The starting design was a 119-residue nanobody (VHH) directed at a GNAT-family acetyltransferase from the Terrabacteria group. All structures, and all gains, losses and ties described here, are computational estimates rather than measurements. Residues are numbered sequentially along each chain, without an antibody numbering scheme.

Target sequence: MKLEMREDRAVLIDDEKVVAYCSFVEEKDVWMIEHTVVDEAYQGQGLAKKVFLKVVQEARKQGKKIVPICSYAIHQFEKDESLKDVLKG

Starting design: QVQLVESGGGLVQAGGSLRLSCAASGYTGGFDWSGWYRQAPGKERELVAGITESGSLIYYADSVKGRFTISRDNAKNTVYLQMNSLKPEDTAVYYCAAHAGGGVNSFYWGQGTQVTVSS

Co-folded model of the target and the binder:
């Protein structure tokens, strides 16, 4: 599987098919994570975490802060103290 | 069907306060997240404040931090925005929004309520 950043999301690609993504909307220095989605056939493999952490990594690199809106992102920020450096708050 | 209905907007002098309410009707599940957006004439819509279902994570835009407070009453399925120390720059249509997770993964929007702050 290939992990890559696009303009508004991180994607995982298997045989040219996007099988997971984490998407955001940008306002100034803030990324609002609105969707974290894994193809039903690919669930249970930690793919949601991979695309989510890719977005986090890119936000850190670009000096952006994150507002978690989708349920997956909210849960990650609630349980992982190491993410507080990018939480817009 | 789900509807979000805003109330509490109006005309107020600078330095004054208003409290916006957003009530959900026709709703049987929970929202993971609720928020208030605003749009002034000639400007893009912006997120003003957001709150998770549990209240564990709260967001404020820098322009309103310290003046606005978002809160929720889950028993009433209602989200509030307390707006204090209002400025003419806060003049906008304010929209309630909510995000449902799980298989729905959708945003719901209210119709908007006008807030006008006179100098």
């Amino acid at each position: 599987m290939k992990l890559e950043m696009r303009e508004d999301r991180a994607v995982l690609i298997d045989d040219e098919k996007v099988v997971a993504y984490c998407s955001f909307v940008e306002e100034k220095d803030v990324w609002m994570i609105e969707h974290t989605v894994v193809d039903e056939a690919y669930q249970g493999q930690g793919l949601a975490k991979k695309v989510f952490l890719k977005v986090v990594q890119e936000a850190r690199k670009q000096g952006k802060k994150i507002v978690p809106i989708c349920s997956y992102a909210i849960h990650q920020f609630e349980k992982d103290e190491s993410l507080k450096d990018v939480l817009k708050g | 069907q789900v509807q979000l209905v805003e109330s509490g907007g109006g005309l107020v002098q600078a330095g004054g306060s208003l409290r916006l309410s957003c009530a959900a009707s026709g709703y049987t599940g929970g929202f993971d997240w609720s928020g208030w957006y605003r749009q002034a004439p000639g400007k893009e819509r912006e997120l003003v404040a957001g709150i998770t279902e549990s209240g564990s994570l709260i967001y404020y835009a820098d322009s309103v931090k310290g003046r606005f407070t978002i809160s929720r009453d889950n028993a009433k399925n209602t989200v509030y925005l307390q707006m204090n120390s209002l400025k003419p720059e806060d003049t906008a249509v304010y929209y309630c929004a909510a995000h449902a997770g799980g298989g729905v993964n959708s945003f719901y929007w209210g119709q908007g309520t006008q807030v006008t702050v006179s100098s």

The nanobody engaged the target through all three CDRs and part of its framework. In CDR1, D32 rested on target S71 and W33 on I69. In CDR2, T52 and L57 lay against target helix residues I74 and E78, respectively, S54 and S56 hydrogen-bonded to E78, and Y59 covered V67 and K88. In CDR3, H99 and F107 met the target around E34 and I69. Framework L47 contacted target E27 and M32, while framework D62 formed a salt bridge with K88.

## Variant 1: I58E

I58E in CDR2 ranked far worse than the starting design. The isoleucine had only grazed target G89, yet the variant could not be placed reliably on the target. So small a contact does not explain the loss.

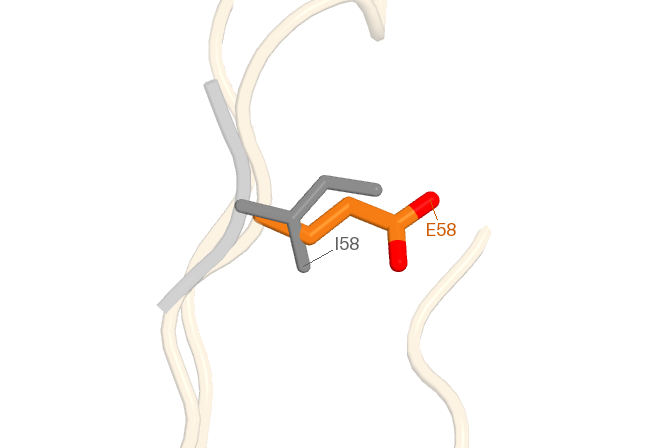
Binder I58E is overlaid on the earlier pose with the old side chain gray and the new one orange, and no target residues (blue in close-ups) are near enough to draw. Each close-up shows one of several predicted models, with close polar atoms joined by dashes; a bond that most other predictions lack is treated as absent in the text.

## Variant 2: I58R/F107Y

For I58R/F107Y, the predicted effect was strongly negative. Binder F107 had lain against target E34 and I69, and no dependable binding mode remained. Since both charges at position 58 had now fared poorly, the hydroxyl added at 107 was not necessarily responsible.

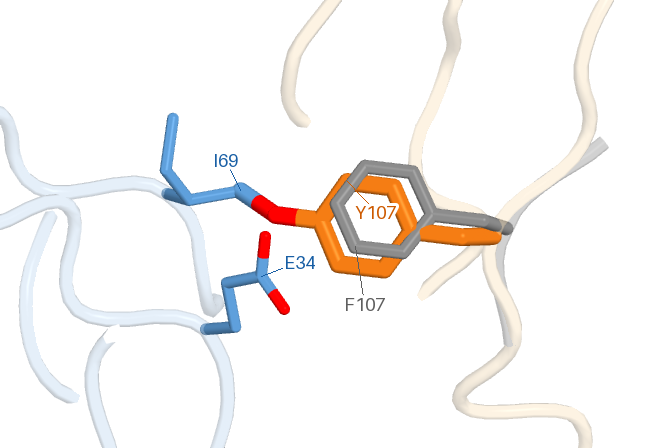
Binder F107Y is shown with target E34 and I69.

## Variant 3: D32A/T52S

D32A/T52S ranked better and became the best design so far. Binder A32 kept the contact with target S71 and S52 kept that with I74, while S56 stopped packing against E78 but retained its hydrogen bond. Removing a charge and a methyl group may have eased the fit against the helix, although neither substitution was tested alone.

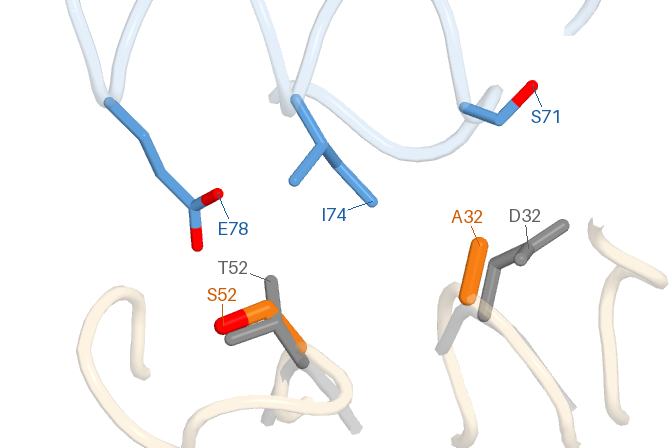
Binder D32A and T52S are shown with target S71, I74 and E78.

## Variant 4: F31P

F31P left predicted affinity essentially unchanged and was not retained. Neither residue made a persistent target contact, which suggests that this CDR1 side chain contributed little to the interface.

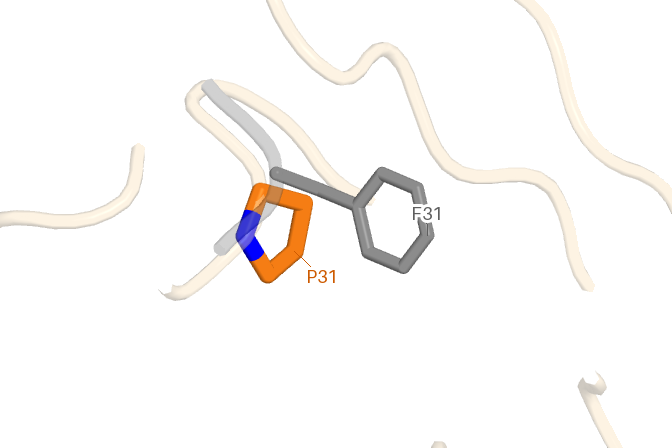
Binder F31P is shown, with no target residue close enough to draw.

## Variant 5: H99F

With H99F, predicted affinity decreased sharply. The CDR3 histidine had hydrogen-bonded to the backbone of target E34 and pressed against I69 and C70, whereas the variant had no reliable pose. Phenylalanine may have fitted poorly because it keeps a bulky ring beside the target backbone without offering a hydrogen bond.

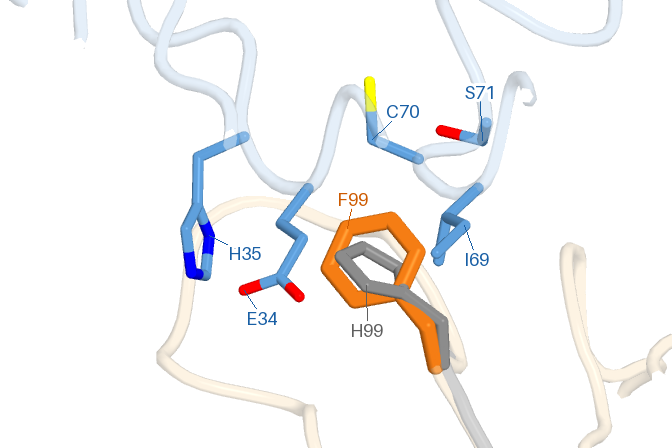
Binder H99F is overlaid on the earlier pose near target E34, H35, I69, C70 and S71.

## Variant 6: S52D/L57T/Y59F/F107A

S52D/L57T/Y59F/F107A ranked far below the best design so far. All four positions had touched the target: S52 at I74, L57 at I74 and E78, Y59 at V67 and K88, and F107 at E34 and I69. No convincing complex was obtained, perhaps because nonpolar surface was removed and an acid added, but the causes could not be separated.

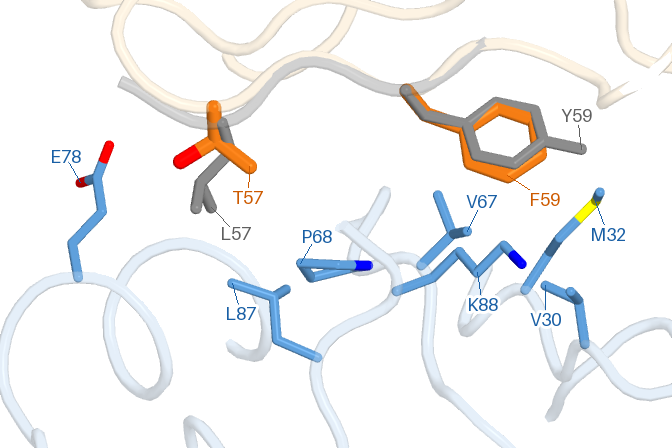
Binder L57T and Y59F are overlaid on the earlier pose near target V67, P68, E78, L87 and K88.

## Variant 7: W33R/S52I/S56H/N105I

The predicted effect of W33R/S52I/S56H/N105I was strongly negative. Binder W33 had covered target I69 and I74, S52 had touched I74, S56 had bonded to E78, and N105 had skimmed E34 through V37. The variant's placement was uncertain. Putting a charge against two isoleucines was one plausible cause among the four changes.

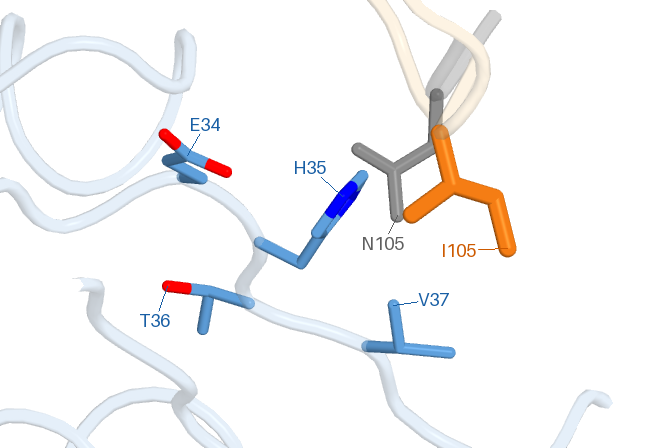
Binder N105I is overlaid on the earlier pose near target E34, H35, T36 and V37.

## Variant 8: H99V

H99V increased predicted affinity and was carried forward. The hydrogen bond to the target E34 backbone and the packing on C70 disappeared, leaving a light touch on I69, and binder E46 came near the like-charged target E27. These changes do not explain the gain. The smaller residue may have let CDR3 settle differently, since binder N105 now hydrogen-bonded to target S71.

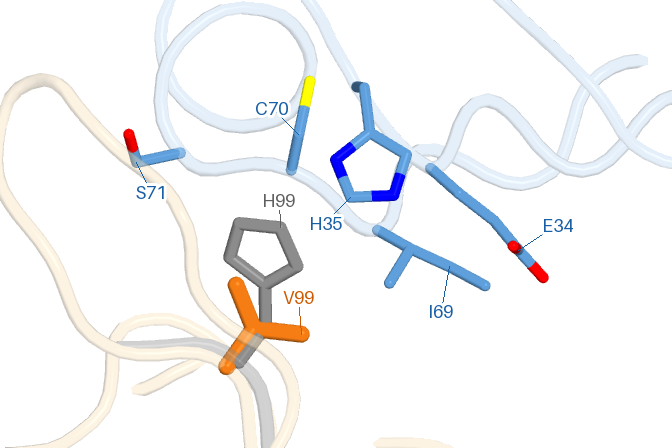
Binder H99V is shown with target E34, H35, I69, C70 and S71.

## Variant 9: S56E

S56E ranked much worse than the best design so far. The serine had hydrogen-bonded to target E78, and the variant no longer adopted a well-defined pose. Replacing a short hydrogen-bond donor with a longer acid probably introduced repulsion from E78.

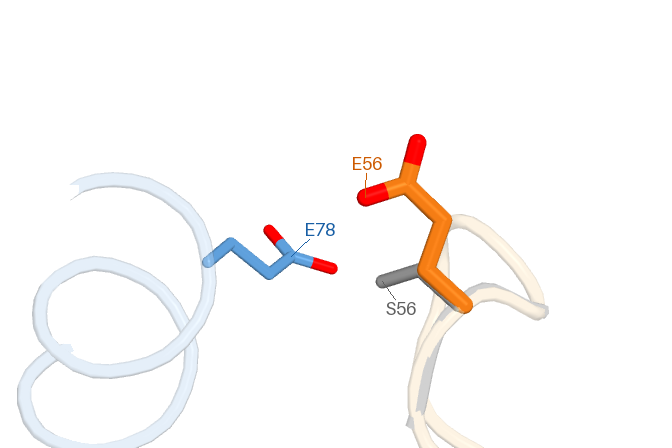
Binder S56E is overlaid on the earlier pose near target E78.

## Variant 10: S56T/L57G/G102E/G103Y

S56T/L57G/G102E/G103Y caused a large decrease in predicted affinity. Binder S56 had bonded to target E78, L57 had packed against I74, E78 and L87, and the G102 backbone had bonded to S71, while G103 had no stable contact. The complex could not be modelled with confidence. Loss of the leucine side chain may have contributed, but it was not isolated.

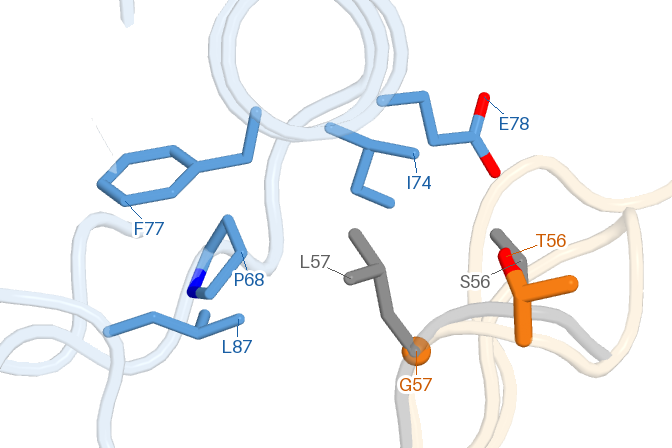
Binder L57G and S56T are overlaid on the earlier pose near target P68, I74, F77, E78 and L87.

## Variant 11: S56P/L57Q/Y59R/G101S

For S56P/L57Q/Y59R/G101S, the ranking was far worse. No trustworthy pose emerged. Proline could not reproduce the S56 hydrogen bond to target E78, glutamine put a polar group where L57 had met I74 and L87, and arginine replaced a ring beside V67 and the positive K88. Binder G101 had only brushed S71, so the CDR2 changes were the likelier causes.

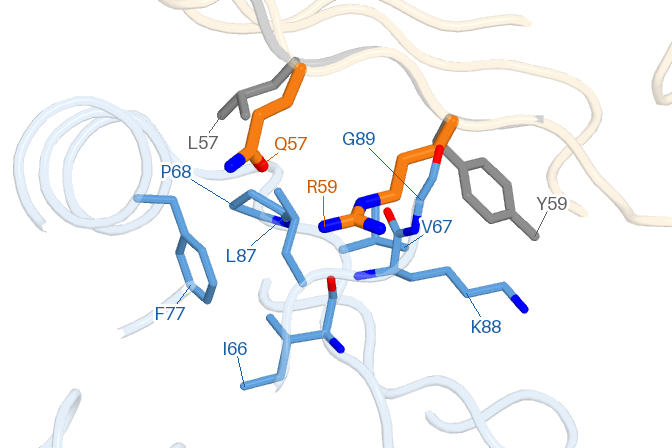
Binder L57Q and Y59R are overlaid on the earlier pose near target V67, P68, F77, L87 and K88.

## Variant 12: G30S/F31P/G103Y/N105E

G30S/F31P/G103Y/N105E had a positive predicted effect and became the best design so far. Binder positions 30 and 31 remained without steady contacts. Y103, replacing a glycine with no regular partner, hydrogen-bonded to the backbone of target V38 and E40 and lay against E40 and Q43. E105 preserved the asparagine's hydrogen bonds to the S71 backbone and side chain, while its packing shifted from C70 to S71. Binder E46 also no longer sat near target E27.

The new tyrosine contacts offered the most visible explanation, but the four substitutions share the credit. G103Y had also been present in variant 10, where it did not offset the accompanying changes.

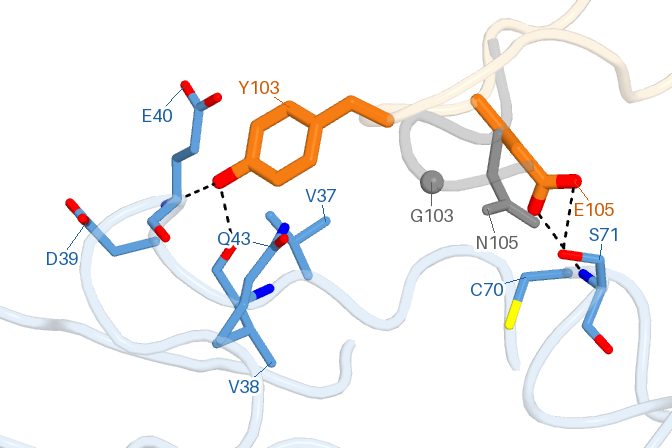
Binder N105E and G103Y are shown with target V38, E40, Q43, C70 and S71.

## Variant 13: S52D

With S52D, predicted affinity decreased. The aspartate still touched target I74 but brought a negative charge close to E78. Repulsion probably outweighed a new contact between binder F107 and target H35, echoing the result for S56E.

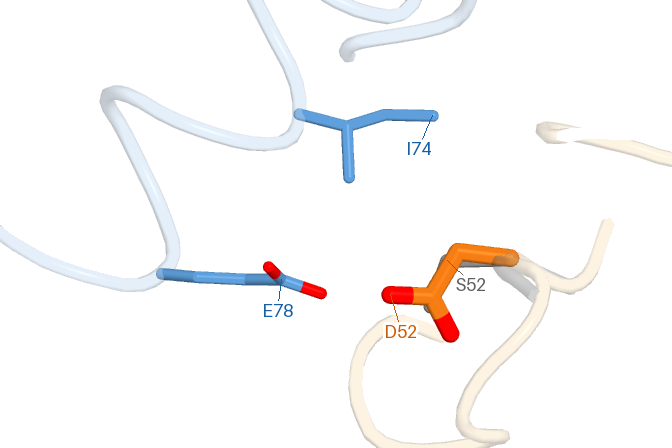
Binder S52D is shown with target I74 and E78.

## Variant 14: Y59I/V104R

Y59I/V104R ranked worse than the best design so far. Binder I59 still met target V67 and K88, and R104, like the valine, only grazed V37. Binder L47 gained packing on V67, and S52 gained a hydrogen bond to E78. The contacts did not account for the decline, although isoleucine may cover this surface less well than a flat ring.

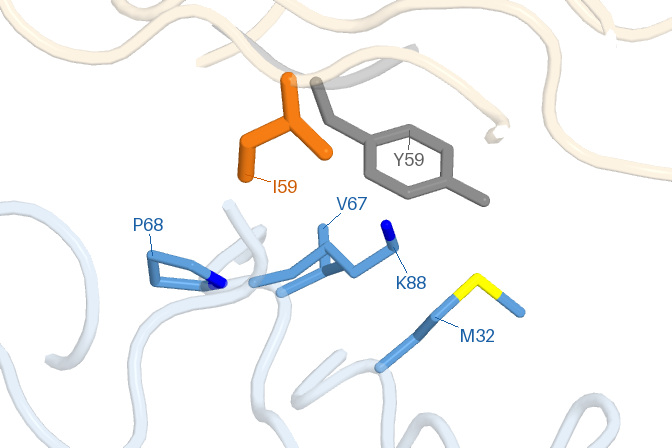
Binder Y59I is shown with target M32, V67, P68 and K88.

## Variant 15: S56R/V99Y/Y103S/F107M

The predicted effect of S56R/V99Y/Y103S/F107M was negative. Binder R56 formed a salt bridge with target E78, and S52 gained a hydrogen bond to it. Y99 added hydrogen bonds to H35 and the E34 backbone and packed on C70 as well as I69. However, S103 lost the tyrosine's contacts with V38, E40 and Q43, and M107 kept only a faint touch on I69. Losing these two aromatic side chains may have outweighed the new polar contacts.

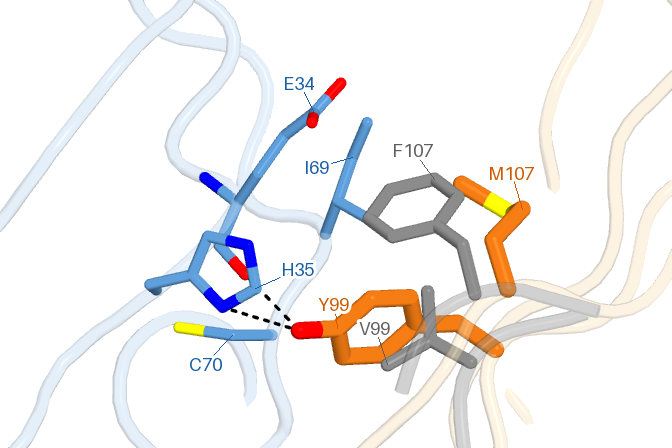
Binder V99Y and F107M are shown with target E34, H35, I69 and C70.

## Variant 16: L57N/V99Y

L57N/V99Y decreased predicted affinity substantially. Binder Y99 again bonded to target E34 and H35, but N57 touched only P68, giving up the leucine's contacts with I74, E78 and L87. A polar amide probably suited this largely nonpolar patch poorly, although a cost from V99Y could not be excluded.

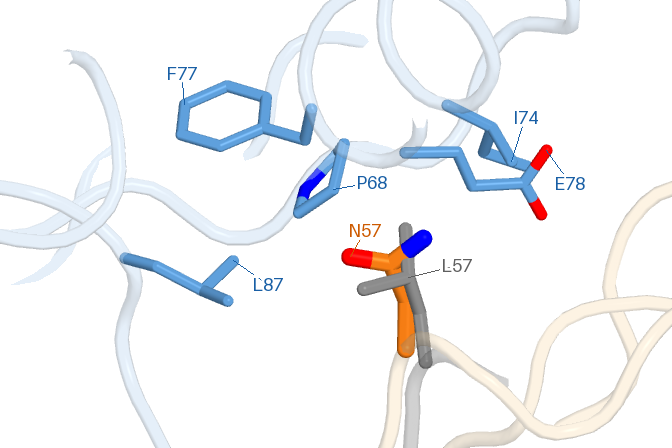
Binder L57N is shown with target P68, I74, F77, E78 and L87.

## Variant 17: S106G

S106G had a neutral predicted effect and was not retained. Neither CDR3 residue contacted the target consistently. Binder S52 gained a hydrogen bond to target E78 and E105 gained packing on C70, without any evident benefit.

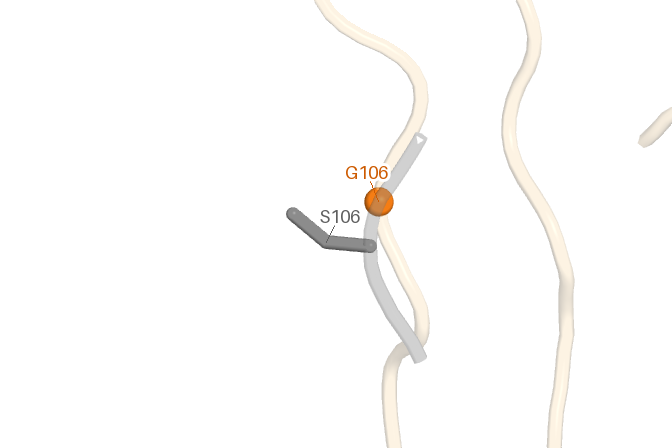
Binder S106G is shown, with no target residue close enough to draw.

## Variant 18: L57I/Y59L

L57I/Y59L ranked far worse. Binder I57 kept target I74 and E78 and exchanged L87 for P68 and F77. L59 added L87 to the existing V67 and K88 contacts, and W33 also reached V67. The loss was not evident from these contacts, which suggests that side-chain shape mattered beyond hydrophobicity at one or both positions.

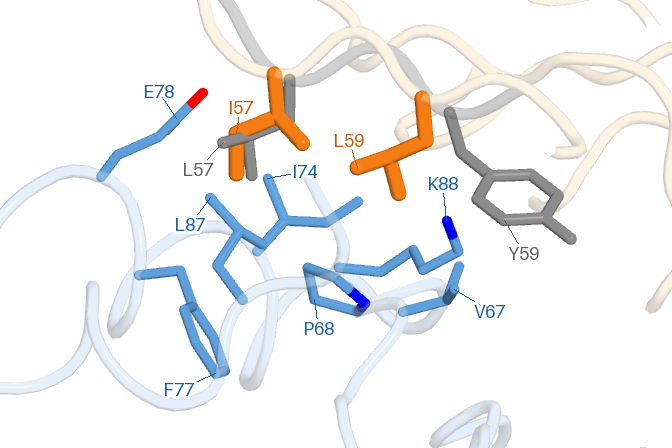
Binder L57I and Y59L are shown with target V67, P68, I74, F77, E78, L87 and K88.

## Variant 19: I58N/F107V

For I58N/F107V, predicted affinity decreased markedly. Binder N58 brushed target K88 instead of G89, and V107 lost the phenylalanine's contacts with E34 and I69. Either change could have been responsible, since valine has a shorter reach and every polar replacement of I58 had accompanied a large loss.

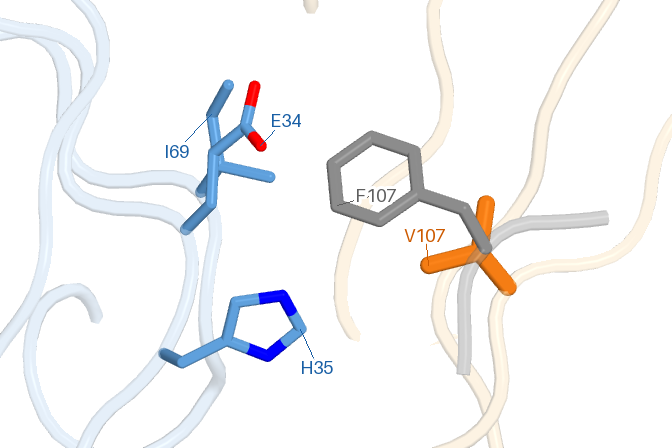
Binder F107V is shown with target E34, H35 and I69.

## Overall design and target preferences

The best design overall was variant 12, which carried G30S/F31P/D32A/T52S/H99V/G103Y/N105E. It ranked far better than the start, and its interface was predicted with confidence.

Final design: QVQLVESGGGLVQAGGSLRLSCAASGYTGSPAWSGWYRQAPGKERELVAGISESGSLIYYADSVKGRFTISRDNAKNTVYLQMNSLKPEDTAVYYCAAVAGGYVESFYWGQGTQVTVSS

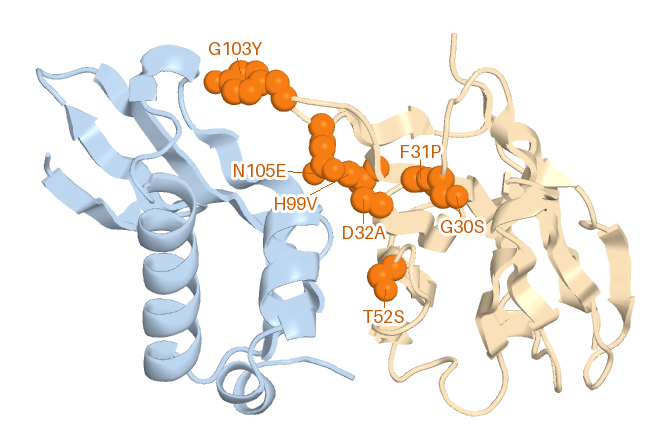
The final complex is shown with the target pale blue, the binder pale orange and side chains that differ from the start as orange spheres.

The predictions favored nonpolar and aromatic coverage of target V67, I69, I74 and L87, supplied by binder W33, L57, Y59 and F107. Every variant that changed one of these ranked worse, even with similar hydrophobic residues, although each carried other changes too. Framework L47 on target M32 and the salt bridge from D62 to K88 persisted but were not tested.

Beside the target helix, the predictions favored small, neutral binder residues: A32 at S71, S52 at I74, and the hydroxyls of S54 and S56 at E78. In CDR3, they favored compact valine over histidine or phenylalanine at 99. The best design also had a tyrosine at 103 reaching target V38, E40 and Q43, and a hydrogen-bond acceptor at 105 engaging S71.

The predictions disfavored acids at binder positions 52 and 56 near target E78, polar replacements for I58, and trading the established packing for additional hydrogen bonds or salt bridges.